This lecture concerns a protein from Desulfurococcus annotated as methyltransferase type 12. Enzymes of this broad class transfer methyl groups to other molecules.

Target sequence: MEQECGEKTREIIEETAGFFRNIGRYRSTGWRNKWILKAARGRVLDLGAGPGFYLWDLKAYGRVDNVVLLDLIYDAEWFKPELDEETIIVKGDMLSPPFKASSFDTVLMLASLHHIPYRECRLLVLRNVAKLLRSGGILVLTVWSPLEFKMPLEKRGDGFMLSSRDGKRFYYFYTLDELLKDVGEAGFTILERRYFIENPGKPSLTRNILVVAEKQATFQG

The site pairs helical residues, among them Tyr26, Lys34, Trp56, Ala60 and Trp78, with loop residues such as Gly30, Trp31, Pro51 and Phe53. It offers aromatic surface, exposed backbone, and charges of both signs.

The binder is a minibinder of 92 residues. Its helix 2 supplies most of the starting contacts and helix 4 most of the rest.

Starting binder: SELEELKSLLEKAIENTKKLGDETGDRPSALRIIMPLGAARMIVELFMEDPEDPKLDEVLEVIKEIIALAEKGASSEEIAAAFKKIIRIRKR

This is the structural model for those sequences.
Amino acid sequence: MEQECGEKTREIIEETAGFFRNIGRYRSTGWRNKWILKAARGRVLDLGAGPGFYLWDLKAYGRVDNVVLLDLIYDAEWFKPELDEETIIVKGDMLSPPFKASSFDTVLMLASLHHIPYRECRLLVLRNVAKLLRSGGILVLTVWSPLEFKMPLEKRGDGFMLSSRDGKRFYYFYTLDELLKDVGEAGFTILERRYFIENPGKPSLTRNILVVAEKQATFQG
Amino acid sequence: SELEELKSLLEKAIENTKKLGDETGDRPSALRIIMPLGAARMIVELFMEDPEDPKLDEVLEVIKEIIALAEKGASSEEIAAAFKKIIRIRKR
């Protein structure tokens, strides 16, 4: 499964990573979501972290002990360890995360799962999160769920490539029900589910889904 | 209000820093400044929702320091050091 997903998704993920390597990271420093800060505690993994958009927020708020950032893209020029010696930065793939099982109290997966093509591969990511969490650990998950689109959509894989001057990036657009089903199948109990508007000036374009879920101690379908 | 003014100043500082990064081509340095400024803006927004936080005045003085540093073109190291004062205040 891990190798199969790596092979199936390679081109789409590399193209999407290329987009975010350019100025995509730069542009996502805008609106923030307070619900993330309320849920995060203990040892936190930010999975698909980009340049660590919530790093300073997490360190200033909540009951966070330390933060580990994982992203497929790591560039020392974007992160300098001397600015924050307590934060661990790992270049890695959420399809095959390089961490020991049961190592985290909280996993954040913010605006990242929707970039993984194919349901079986998204389920693999969610199951990886369950394995990385300690007993009673928390997943905080967001995905983009717009009500309208203002840019061209090109079908690719099981989703779409969105184009801009900075390149193309892949999205799988979850419905709320579908996301809850996948999170539940991966071994989580849903604690919170809601829509939120990231930019109130653009409500139809910036609607997102938030899910907060707890790792099941034992699970039977 | 003072919180709205501070939010507006932080937003302006973020935008000016993005512009400088684009003009010089040094976007990594700009981002390292923008991220703590964005976190400071979030703090102001949270205080707008809970203005009776007992640490508000002390945190706002550091936010004013951060804004002044950003307006003077301070380094990311200087802004990070100032932001760490907020972390210490809030963990007390």

Every structure and every outcome discussed here is computed; none is measured. "The parent" means the best design so far, and each variant is compared with it.

## Positions 77 and 90

Q: Consider aspartate in place of Glu77 and lysine in place of Arg90, both on the binder's helix 4. Do they raise, lower, or preserve binding to the target?

A: Predicted to preserve it, so the parent stays. Glu77 sits near the target's Glu82, a like charge; Asp77 instead forms a modelled salt bridge with the target's Lys80. Arg90 hydrogen-bonds through its side chain to the backbone of the target's Ala60 and packs against Tyr61, while Lys90 only packs against Ala60. Perhaps a gain at one position offsets a loss at the other.

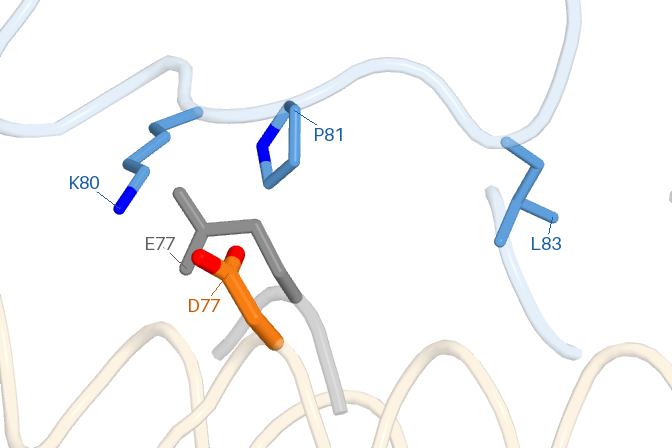
Aspartate in place of Glu77, with the old side chain gray, the new one orange, and the target's Lys80, Pro81 and Leu83 blue. Only one of the repeated predictions is pictured each time, with dashes for its possible hydrogen bonds; a bond that most other predictions lack is treated as absent in the text.

## Positions 20 and 80

Q: If arginine replaced Leu20 on helix 1 and lysine replaced Ala80 on helix 4, would the binder lose grip on the target?

A: No, its grip is predicted to tighten, and this variant becomes the parent. Position 20 has no steady target contact before or after. At position 80, both alanine and lysine pack on the target's Trp56; lysine's longer chain may cover more of that ring. Elsewhere, the binder's Arg32 gains a side-chain hydrogen bond to the backbone of Trp78, while Lys18 and Arg27 lose some packing. The two replacements come together, so neither earns the credit alone.

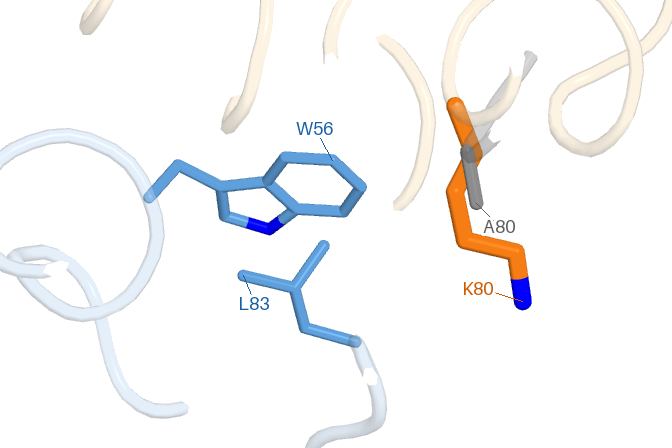
Lysine in place of Ala80, beside the target's Trp56 and Leu83.

## Positions 32, 35 and 41

Q: Are methionine in place of Arg32, arginine in place of Met35 and serine in place of Arg41, all on helix 2, bad news for binding?

A: Yes, binding is predicted to suffer badly, and the parent stays. Met35 packs against the target's Pro51, Gly52, Phe53 and Trp56; Arg35 packs only on Thr29, though its backbone still hydrogen-bonds to the target's Arg32. Met32 gives up the bond to Trp78's backbone and packs on Glu82, and Ser41 loses Arg41's packing on Trp31. The likely reason is the summed loss of contacts, which can't be divided among the three.

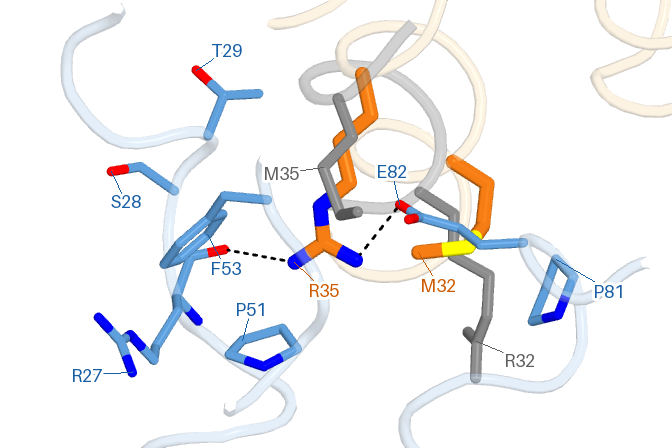
Arginine in place of Met35 and methionine in place of Arg32, near the target's Pro51, Phe53, Pro81 and Glu82.

## Positions 41 and 91

Q: Predict the direction in which tyrosine in place of Arg41 and leucine in place of Lys91, near the end of helix 4, shift affinity for the target.

A: Downward; affinity is predicted to drop, and the parent stays. Arg41 packs on the target's Trp31, whereas Tyr41 finds no steady partner. Lys91 lightly touches Lys59, Val64 and Asp65; Leu91 only grazes Gly62. The side-chain bond from the binder's Arg32 to Trp78's backbone also disappears. Losing polar reach at two positions may explain the drop, but the pair isn't separated.

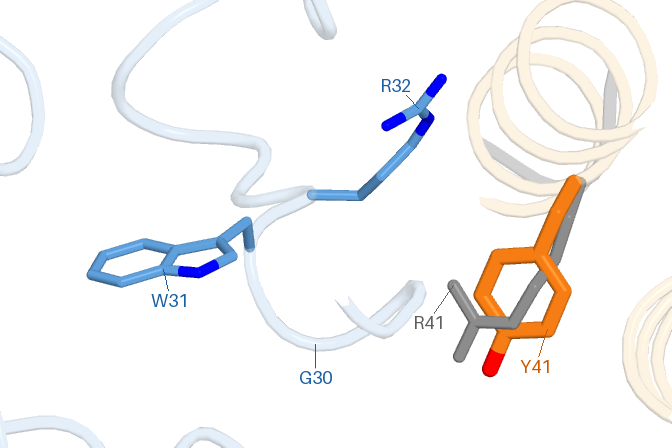
Tyrosine in place of Arg41, near the target's Gly30, Trp31 and Arg32.

## Positions 26 and 43

Q: Will asparagine in place of Asp26, in a loop, and glutamine in place of Ile43, on helix 2, let the binder engage the target more strongly?

A: Yes, more strongly, by prediction, and this variant becomes the parent. The local contacts barely account for it: position 26 touches nothing steadily in either form, and position 43 only skims the target's Ala60 in both. The one gain is at Lys91, whose side chain now hydrogen-bonds to the backbone of Tyr61. Which replacement matters remains open.

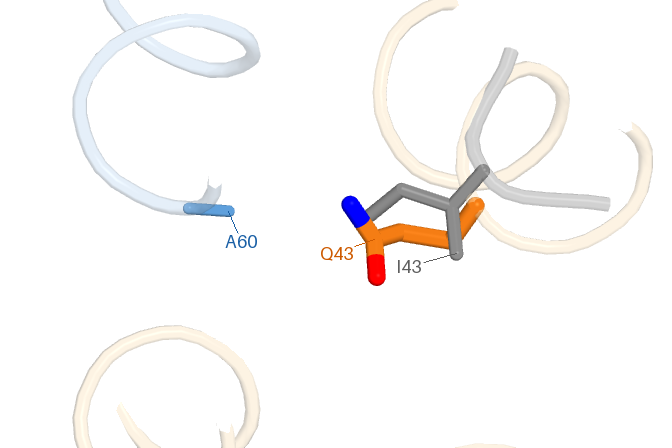
Glutamine in place of Ile43, beside the target's Ala60.

## Positions 39 and 90

Q: True or false: relative to the parent, lysine in place of Ala39, on helix 2, and tryptophan in place of Arg90 would favor binding to the target.

A: False; they are predicted to disfavor it strongly, and the parent stays. Ala39 packs closely on the target's Trp56 and Asp57, while Arg90 makes only light contact with Ala60. The variant yields no reliable modelled pose, so its new contacts can't be read. Alanine is small, and one plausible reason is that a long lysine doesn't fit where it sat; the bulky Trp90 may contribute too.

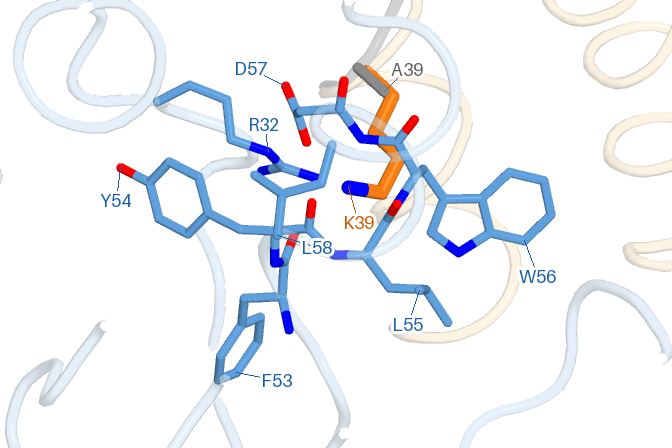
Lysine in place of Ala39, laid onto the earlier design's pose near the target's Trp56 and Asp57.

## Positions 34, 35 and 43

Q: Consider threonine in place of Ile34, histidine in place of Met35 and arginine in place of Gln43, all on helix 2. Do they raise, lower, or preserve binding to the target?

A: Predicted to lower it, by a large margin, so the parent stays. Ile34 packs on the target's Ser28, which Thr34 merely brushes. His35 keeps the backbone hydrogen bond to Arg32 and the packing on Pro51 and Phe53, but loses Trp56. Arg43 lightly touches Ala60 and Tyr61. Lys91 also loses its bond to Tyr61's backbone. Reduced nonpolar packing is a reasonable suspect, with three replacements entangled.

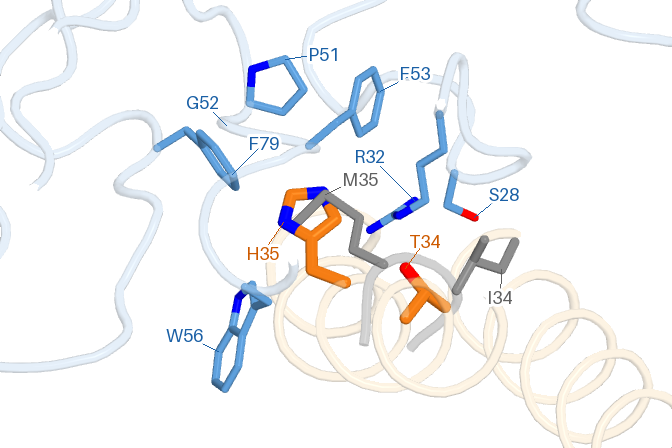
Histidine in place of Met35 and threonine in place of Ile34, near the target's Ser28, Pro51, Phe53 and Trp56.

## Positions 80, 87 and 91

Q: If glutamine replaced Lys80, aspartate replaced Ile87 and valine replaced Lys91, all on helix 4, would the binder lose grip on the target?

A: Yes, its grip is predicted to loosen greatly, and the parent stays. Gln80 still packs on the target's Trp56 and gains a hydrogen bond to Glu82, but leaves Leu83. Ile87 packs on Lys59, Ala60 and Leu83; Asp87 scarcely meets the first two. Val91 cannot replace Lys91's side-chain bonds to the backbone of Tyr61 and Val64. The whole pose shifts as well. A charged group in place of greasy Ile87 probably hurts, though no single replacement is isolated.

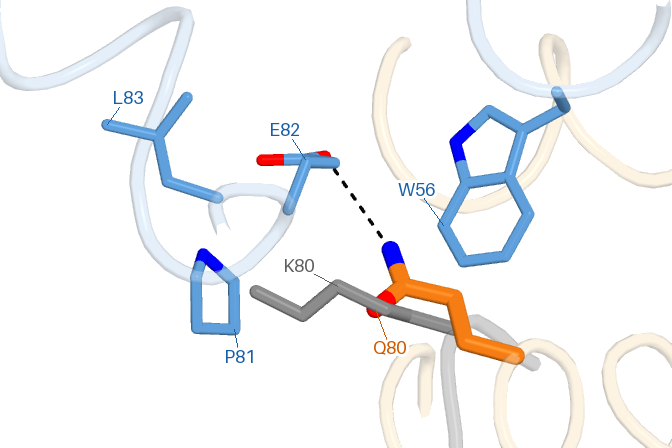
Glutamine in place of Lys80, near the target's Trp56, Glu82 and Leu83.

## Positions 34 and 90

Q: Are leucine in place of Ile34 and phenylalanine in place of Arg90 bad news for binding?

A: Yes, binding is predicted to suffer heavily, and the parent stays. Leu34 trades the target's Ser28 for Tyr26, and Phe90 packs on Ala60 where Arg90 only grazed it. So local packing isn't obviously poorer. The visible cost lies at neighboring Lys91, which loses both hydrogen bonds to the target's backbone. Bulky Phe90 may disturb it, but the contacts don't settle that.

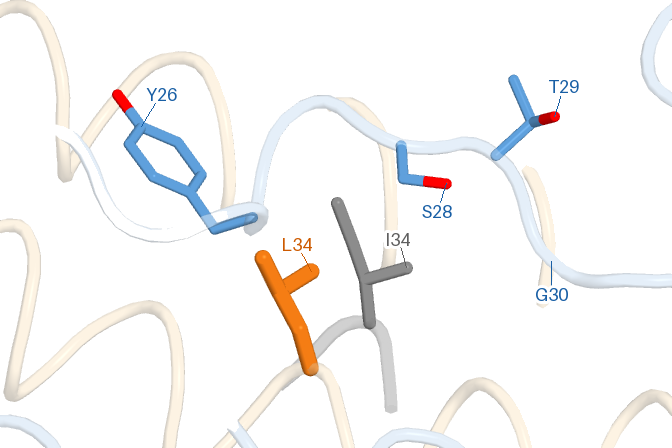
Leucine in place of Ile34, near the target's Tyr26, Ser28, Thr29 and Gly30.

## Positions 42 and 87

Q: Predict the direction in which phenylalanine in place of Met42, on helix 2, and valine in place of Ile87 shift affinity for the target.

A: Downward; affinity is predicted to drop sharply, and the parent stays. Phe42 keeps Met42's packing on the target's Arg32, Lys34 and Leu37 and adds Asp57. Val87, one carbon shorter, keeps Lys59 and Ala60 but loses Leu83. Farther off, Glu49 loses its salt bridge with the target's Lys38. A rigid ring may fit less well than flexible methionine, yet the contacts leave much of this fall unexplained.

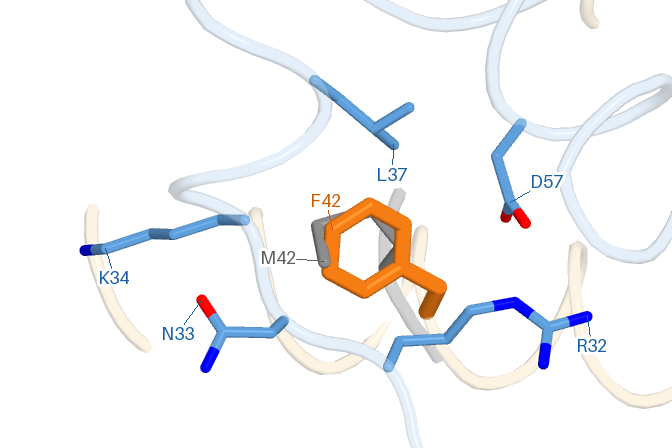
Phenylalanine in place of Met42, near the target's Arg32, Lys34, Leu37 and Asp57.

## Positions 34 and 42

Q: Will threonine in place of Ile34 and glutamine in place of Met42 let the binder engage the target more strongly?

A: No, less strongly, by prediction, and the parent stays. Thr34 swaps packing on the target's Ser28 for a faint touch on Thr29. Gln42 keeps Arg32 and Leu37 but loses Lys34, and Glu49's salt bridge with Lys38 is again missing. Both replacements put polar groups where nonpolar side chains had packed, a likely shared cost.

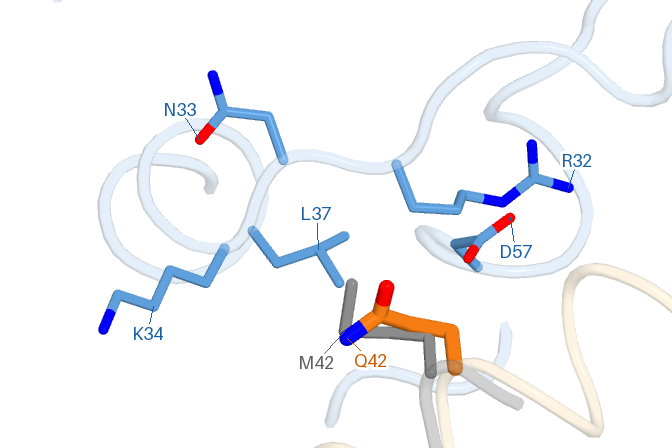
Glutamine in place of Met42, near the target's Arg32, Lys34 and Leu37.

## Positions 35, 36 and 68

Q: True or false: relative to the parent, lysine in place of Met35, leucine in place of Pro36 and glutamate in place of Ala68, on helix 3, would favor binding to the target.

A: True, by prediction, and this variant becomes the parent. Lys35 keeps the backbone hydrogen bond to the target's Arg32 and the packing on Phe53 and Trp56. Its side chain adds a hydrogen bond to Pro51's backbone and a salt bridge with Glu82. Leu36 packs on Trp56 just as Pro36 did, and position 68 has no steady contact in either form. Opposite charges at 35 and 82 offer a sensible reason, but not an isolated one.

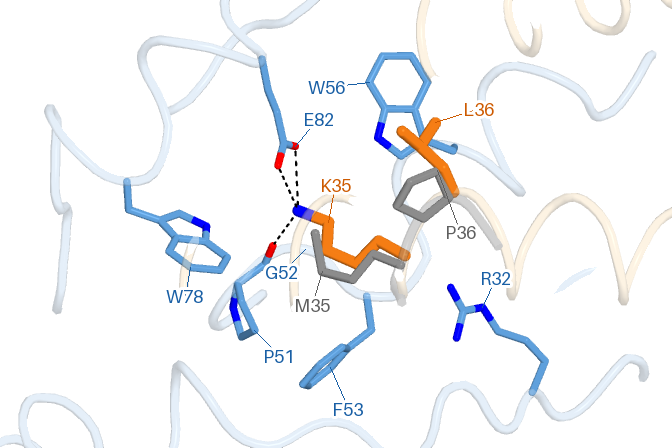
Lysine in place of Met35 and leucine in place of Pro36, near the target's Pro51, Phe53, Trp56 and Glu82.

## Positions 27 and 39

Q: Consider histidine in place of Arg27 and leucine in place of Ala39, both on helix 2. Do they raise, lower, or preserve binding to the target?

A: Predicted to lower it, by a large margin, so the parent stays. Arg27 packs on the target's Tyr26, and Ala39 on Trp56 and Asp57. Once more the variant has no trustworthy modelled pose. Leucine is greasy where lysine was charged, so their shared feature, greater size than alanine, is the likelier problem at 39; His27 may also play a part.

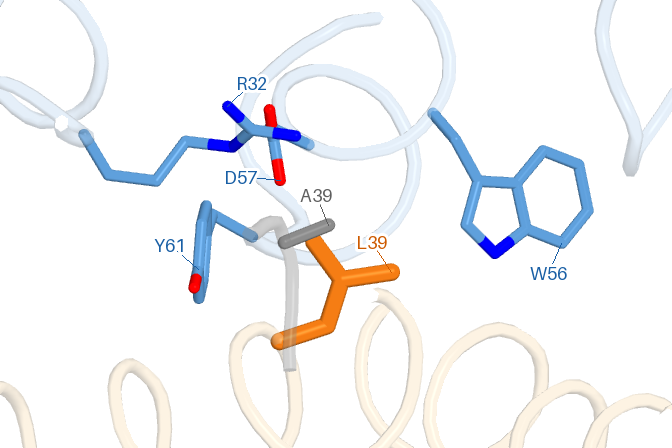
Leucine in place of Ala39, near the target's Trp56, Asp57 and Tyr61.

## Positions 36 and 86

Q: If tryptophan replaced Leu36 and valine replaced Ile86, on helix 4, would the binder lose grip on the target?

A: Yes, its grip is predicted to loosen greatly, and the parent stays. The direct contacts look unchanged: Trp36 still packs on the target's Trp56, and Val86 still skims Ala60. The losses are elsewhere, as Pro28 leaves Trp78 and Leu31 leaves both Pro51 and Trp78. Tryptophan's bulk may push helix 2 out of place, though that is only an inference.

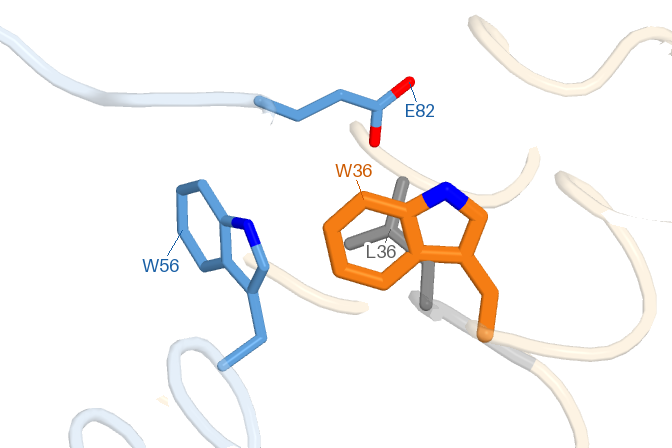
Tryptophan in place of Leu36, near the target's Trp56 and Glu82.

## Positions 26, 27 and 35

Q: Are aspartate in place of Asn26, tyrosine in place of Arg27 and methionine in place of Lys35 bad news for binding?

A: No, it's neutral news: predicted binding is about the same, and the parent stays. Met35 gives up Lys35's salt bridge with the target's Glu82 and its side-chain bond to Pro51's backbone, but packs on Pro51, Gly52 and Phe53. Tyr27 packs on the target's Tyr26 and Arg27 and hydrogen-bonds to Ser28's backbone. Position 26 still has no steady contact. New contacts at 27 may offset losses at 35.

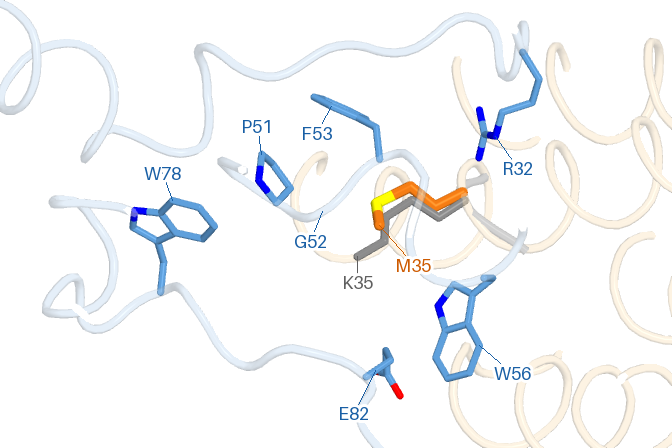
Methionine in place of Lys35, near the target's Pro51, Phe53, Trp56 and Glu82.

## What this target wants

The overall best is therefore the variant with Lys35, Leu36 and Glu68, which also carries Arg20, Asn26, Gln43 and Lys80. It is predicted to bind far better than the starting design.

Final binder: SELEELKSLLEKAIENTKKRGDETGNRPSALRIIKLLGAARMQVELFMEDPEDPKLDEVLEVIKEIIELAEKGASSEEIKAAFKKIIRIRKR

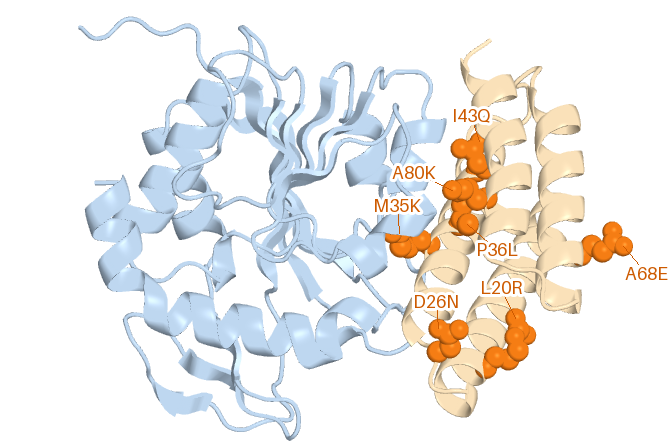
The whole final complex, with the target pale blue, the binder pale orange, and side chains that differ from the start shown as orange spheres.

The predictions favor a helix 2 that lies close against the target. Position 39 seems to want something small beside Trp56 and Asp57, since both larger side chains tried there came with a lost pose. Position 36 accepts proline or leucine on Trp56, while tryptophan arrives with a steep decline. Position 35 works as methionine or lysine; arginine and histidine appear only in losing combinations. Ile34 and Met42 look best left as nonpolar side chains of their present shape, and Arg41 is worth keeping beside Trp31.

On helix 4, the predictions favor Lys80 over Trp56, a full-sized nonpolar Ile87 near Ala60, and Lys91 reaching the backbone of Tyr61 and Val64. Position 90 tolerates arginine or lysine, but large aromatics there accompany large losses.

Avoid crowding tight spots, putting polar groups into nonpolar packing, and trimming long side chains that reach the target's backbone. Most replacements were tried in company, so these are leanings for single positions, not proofs.